Substitutions in a nanobody designed against cnt-1

The target is the Arf-GAP domain of Caenorhabditis elegans cnt-1 (Arf-GAP with ANK repeat and PH domain-containing protein).

Target sequence: TTAFEQVRRVPGNEVCADCGSPAPKWVSINLGVVLCIECSGAHRSLGVQTSKVRSLCMDSIDNELRDVLLALGNRQVNEIFLAHLPPADSIVPPQINEKSARPAREAWIKAKYVERRFAVAEDTRA

Starting nanobody, numbered sequentially rather than by an antibody scheme: QWQLVESGGGLVQAGGSLRLSCTASGFPSNILFVGWYRQTAGNEREWVALINRYGRLLYADSVKGRFTISRDNAKNTVYLQMNSLKPEDTAVYYCTALLLRLRLARLEYYWGQGTPVTVSS

The structures and binding effects described here are all model predictions, and experiments might show something different.

Problem: The binder's Ala105, in CDR3, touches target Thr50 and hydrogen-bonds through its backbone to target Asn30. In the model, does Ala105→Phe tighten or loosen the complex?

Solution: It tightens the modelled complex greatly, and this mutant becomes the parent sequence. Phe105 keeps both contacts and also reaches target Leu31 and Val114, probably covering a hydrophobic patch that alanine is too small to bury.

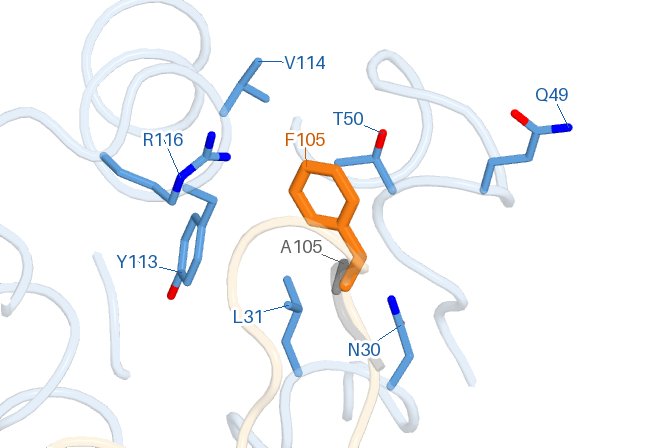
Ala105→Phe, with the old side chain gray, the new one orange, and target residues including Asn30, Leu31, Thr50 and Val114 blue. Throughout, dashed lines are the polar contacts of just the one model drawn; the text counts only contacts that most of the models share.

Problem: Ser29, in CDR1, rests against target Val120 and hydrogen-bonds to the backbone of target Ala121. Does Ser29→Leu retain, exceed or fall short of the parent's predicted binding?

Solution: It falls short, so serine stays. Leucine still meets Val120 but loses the hydrogen bond, and binder Leu32 loses contact with target Ile80. A branched hydrophobic side chain may unsettle the loop.

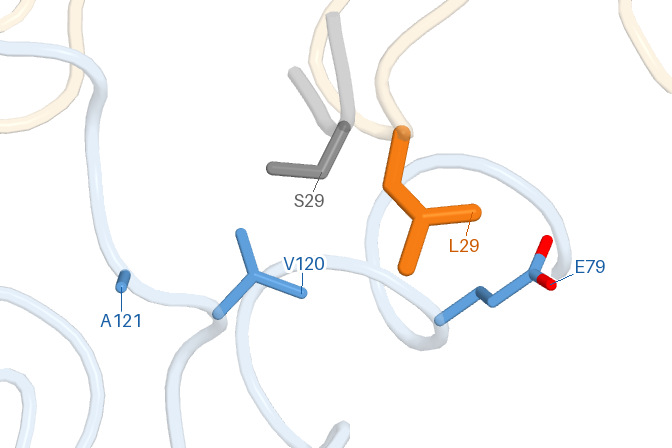
Ser29→Leu beside target Glu79, Val120 and Ala121.

Problem: Arg53, in CDR2, forms a salt bridge with target Glu79, lies along target Gln76 and Ile80, and hydrogen-bonds through its backbone to Gln76. Would Arg53→Gln help or hurt the modelled interaction?

Solution: It hurts badly, and arginine stays. Glutamine only grazes Gln76. Being shorter and neutral, it apparently cannot replace arginine's reach and charge along this helix.

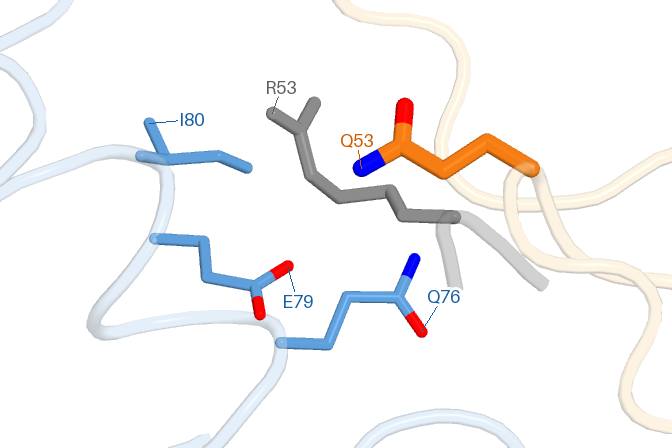
Arg53→Gln with target Gln76, Glu79 and Ile80.

Problem: Tyr109, in CDR3, sits against target Val68. Is Tyr109→Phe an upgrade for predicted binding?

Solution: Yes, and it joins the parent sequence. The ring still meets Val68, so the contacts don't explain the gain, though a nonpolar neighbor may suit a ring without a hydroxyl.

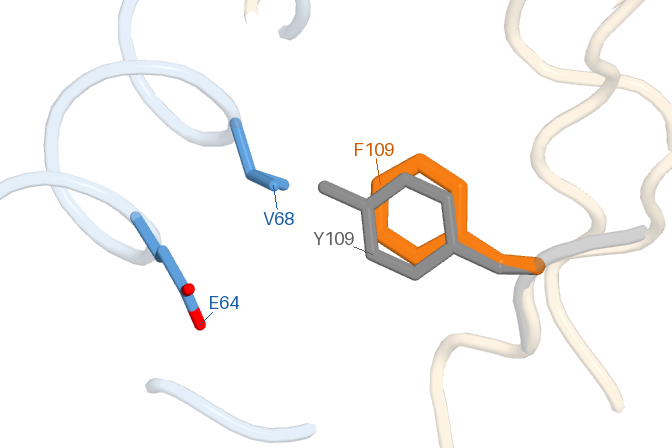
Tyr109→Phe near target Glu64 and Val68.

Problem: Gly55, in CDR2, makes no lasting contact with the target. Does the Gly55→Asp mutant gain or lose predicted affinity?

Solution: Neither, so glycine stays. Aspartate finds no steady partner either, which probably explains why the added charge matters so little.

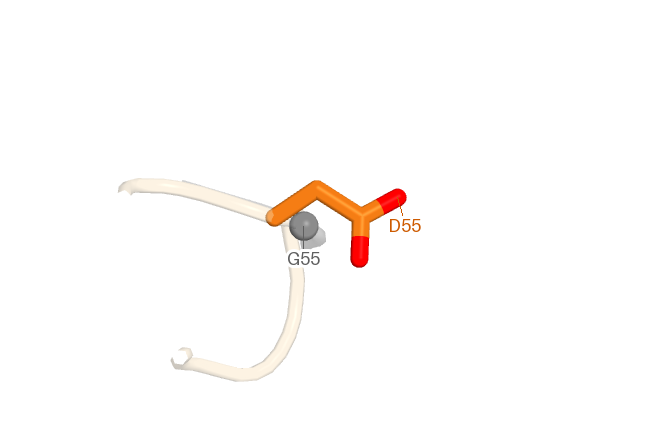
Gly55→Asp, with no target residue close enough to draw.

Problem: Phe33, in CDR1, covers Ala71 and Leu72 on a target helix. What does Phe33→Val do to computed binding strength?

Solution: It decreases, and phenylalanine is kept. Valine touches Ala71 but not Leu72, suggesting that spanning both takes a larger side chain.

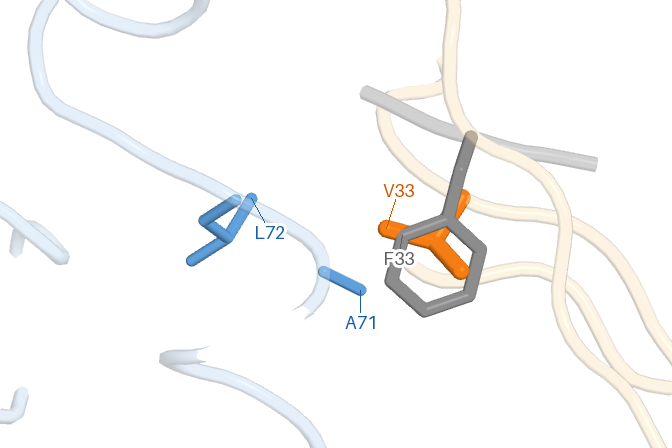
Phe33→Val facing target Ala71 and Leu72.

Problem: Leu107, in CDR3, contacts target Asn30 and Leu72. Does Leu107→Ile tighten or loosen the modelled complex?

Solution: It loosens it sharply, so leucine stays. Isoleucine keeps Asn30 but trades Leu72 for target Leu31 and Val68, while binder Phe33 loses Leu72 and binder Ser29 loses its contacts. Branching nearer the backbone may shift how the nanobody sits.

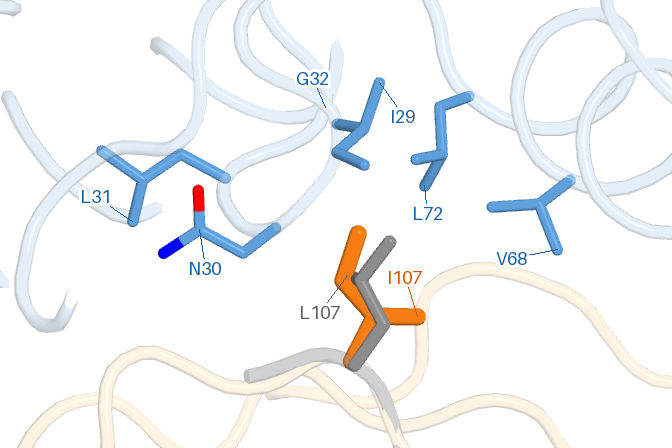
Leu107→Ile among target Asn30, Leu31, Val68 and Leu72.

Problem: The binder's Phe105 nestles against target Leu31, Thr50 and Val114, with its backbone bonded to target Asn30. Does Phe105→Tyr retain, exceed or fall short of the parent's predicted binding?

Solution: It falls short and is dropped, although tyrosine keeps those contacts and adds a hydrogen bond to target Arg116. That bond may not repay the cost of stripping water from the hydroxyl, or the contacts that binder Ser29 and Leu98 lose.

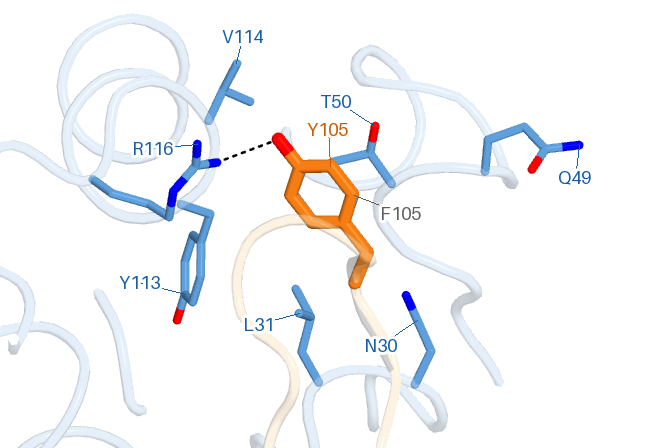
Phe105→Tyr with target Asn30, Leu31, Thr50, Val114 and Arg116.

Problem: Asn52, in CDR2, leans on target Gln76. Would Asn52→Ala help or hurt the predicted interaction?

Solution: It hurts, and asparagine stays. Alanine still touches Gln76, but binder Arg53 no longer rests against that residue. A larger, polar side chain may better support this part of the interface.

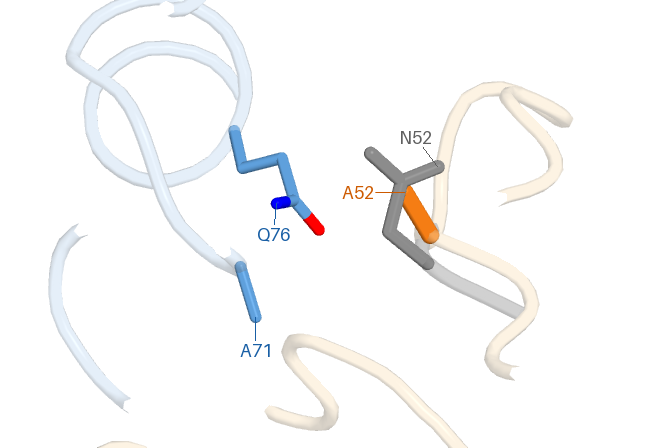
Asn52→Ala beside target Ala71 and Gln76.

Problem: Ile31, in CDR1, only brushes target Ile80. Is Ile31→Leu a predicted upgrade over the parent sequence?

Solution: Yes, and it is carried forward. Leucine's contact with Ile80 is just as marginal, so the contacts leave this improvement unexplained.

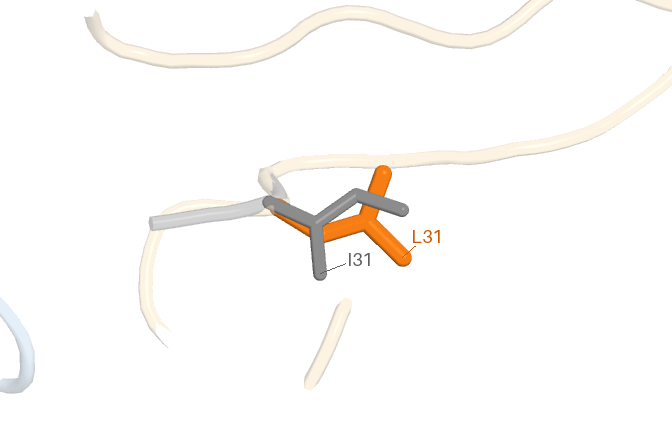
Ile31→Leu, with no target residue near enough to be shown.

Problem: The binder's Ser29 still touches target Val120 and bonds to the backbone of target Ala121. Does Ser29→Lys gain or lose predicted affinity?

Solution: Neither, and serine remains. Like leucine, lysine keeps Val120 and gives up the hydrogen bond, so that loss alone is unlikely to explain leucine's result. The site may simply tolerate a flexible, polar side chain better.

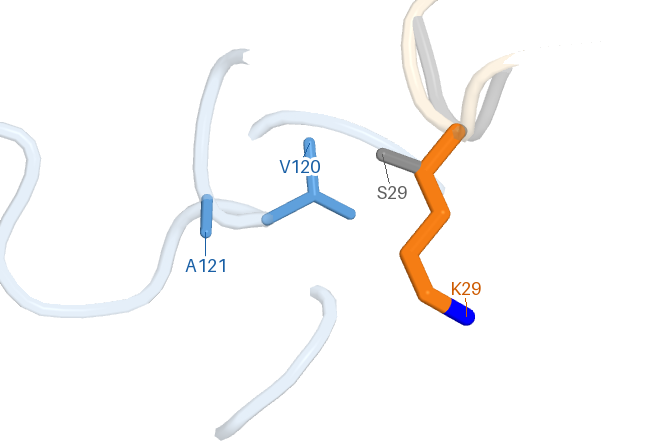
Ser29→Lys next to target Val120 and Ala121.

Problem: Tyr54, in CDR2, lies across target Arg75 and Gln76. How does Tyr54→Asn affect computed binding strength?

Solution: It is essentially unaffected, and tyrosine stays. Asparagine swaps the ring's packing for a hydrogen bond to target Glu79, plausibly an even trade.

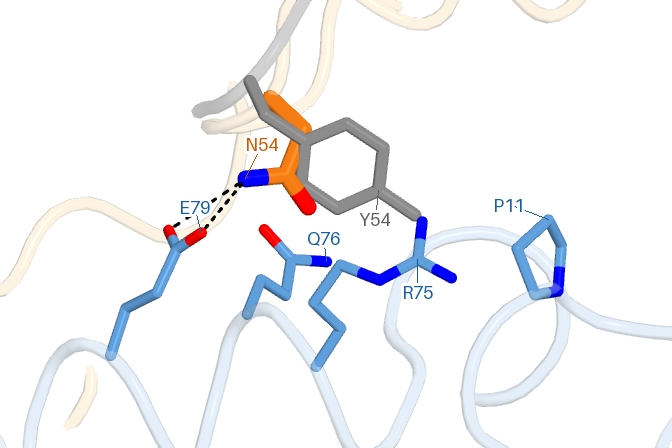
Tyr54→Asn with target Pro11, Arg75, Gln76 and Glu79.

Problem: The binder's Phe105 ring meets target Leu31, Thr50 and Val114. In the model, does Phe105→His tighten or loosen the complex?

Solution: Neither, so the parent stands. Histidine keeps Leu31, Thr50 and the backbone bond to target Asn30, loses Val114, and hydrogen-bonds to the backbone of target Tyr113. Its compact ring may fit a polar group here more easily than the longer tyrosine does.

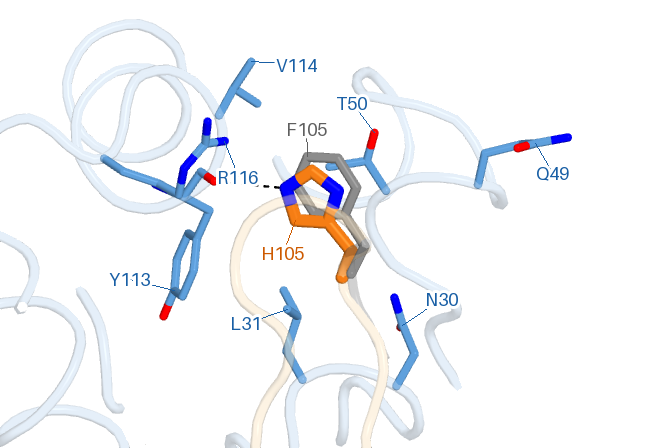
Phe105→His among target Asn30, Leu31, Thr50, Tyr113 and Val114.

Problem: The binder's Asn52 contacts target Gln76. Does Asn52→His retain, exceed or fall short of the parent's predicted binding?

Solution: It retains it and is not adopted. Histidine keeps the contact and hydrogen-bonds to Gln76 and the backbone of target Ala71. Losses elsewhere, including binder Phe33's contact with target Leu72, may offset those bonds.

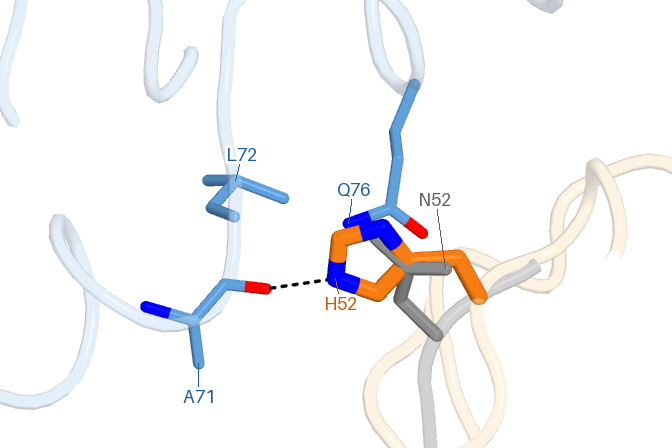
Asn52→His near target Ala71, Leu72 and Gln76.

The best design overall carries Ile31→Leu + Ala105→Phe + Tyr109→Phe and is predicted to bind far better than the starting nanobody.

Final sequence: QWQLVESGGGLVQAGGSLRLSCTASGFPSNLLFVGWYRQTAGNEREWVALINRYGRLLYADSVKGRFTISRDNAKNTVYLQMNSLKPEDTAVYYCTALLLRLRLFRLEFYWGQGTPVTVSS

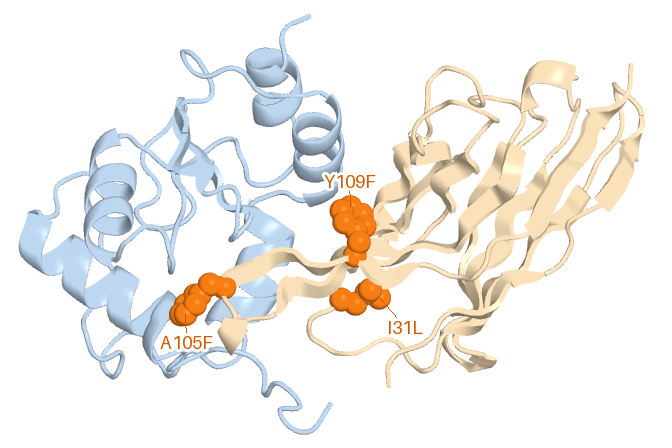
The final complex, with the target pale blue, the binder pale orange, and side chains that differ from the start as orange spheres.

For this target, the predictions favor closely fitted hydrophobic side chains. At binder position 105 they prefer phenylalanine, or histidine about equally, against target Leu31 and Thr50. Along the target helix bearing Val68, Ala71 and Leu72, they favor phenylalanine at binder positions 33 and 109. Leucine beats isoleucine at binder positions 31 and 107, by a wide margin at 107.

Around target Gln76 and Glu79, the predictions favor a long, positive arginine at binder position 53 and a polar asparagine or histidine at 52, while tolerating asparagine at 54 and aspartate at 55. Serine or lysine suits binder position 29. The binder residues to avoid most are glutamine at 53, isoleucine at 107 and alanine at 105, followed by leucine at 29, valine at 33, alanine at 52 and tyrosine at 105.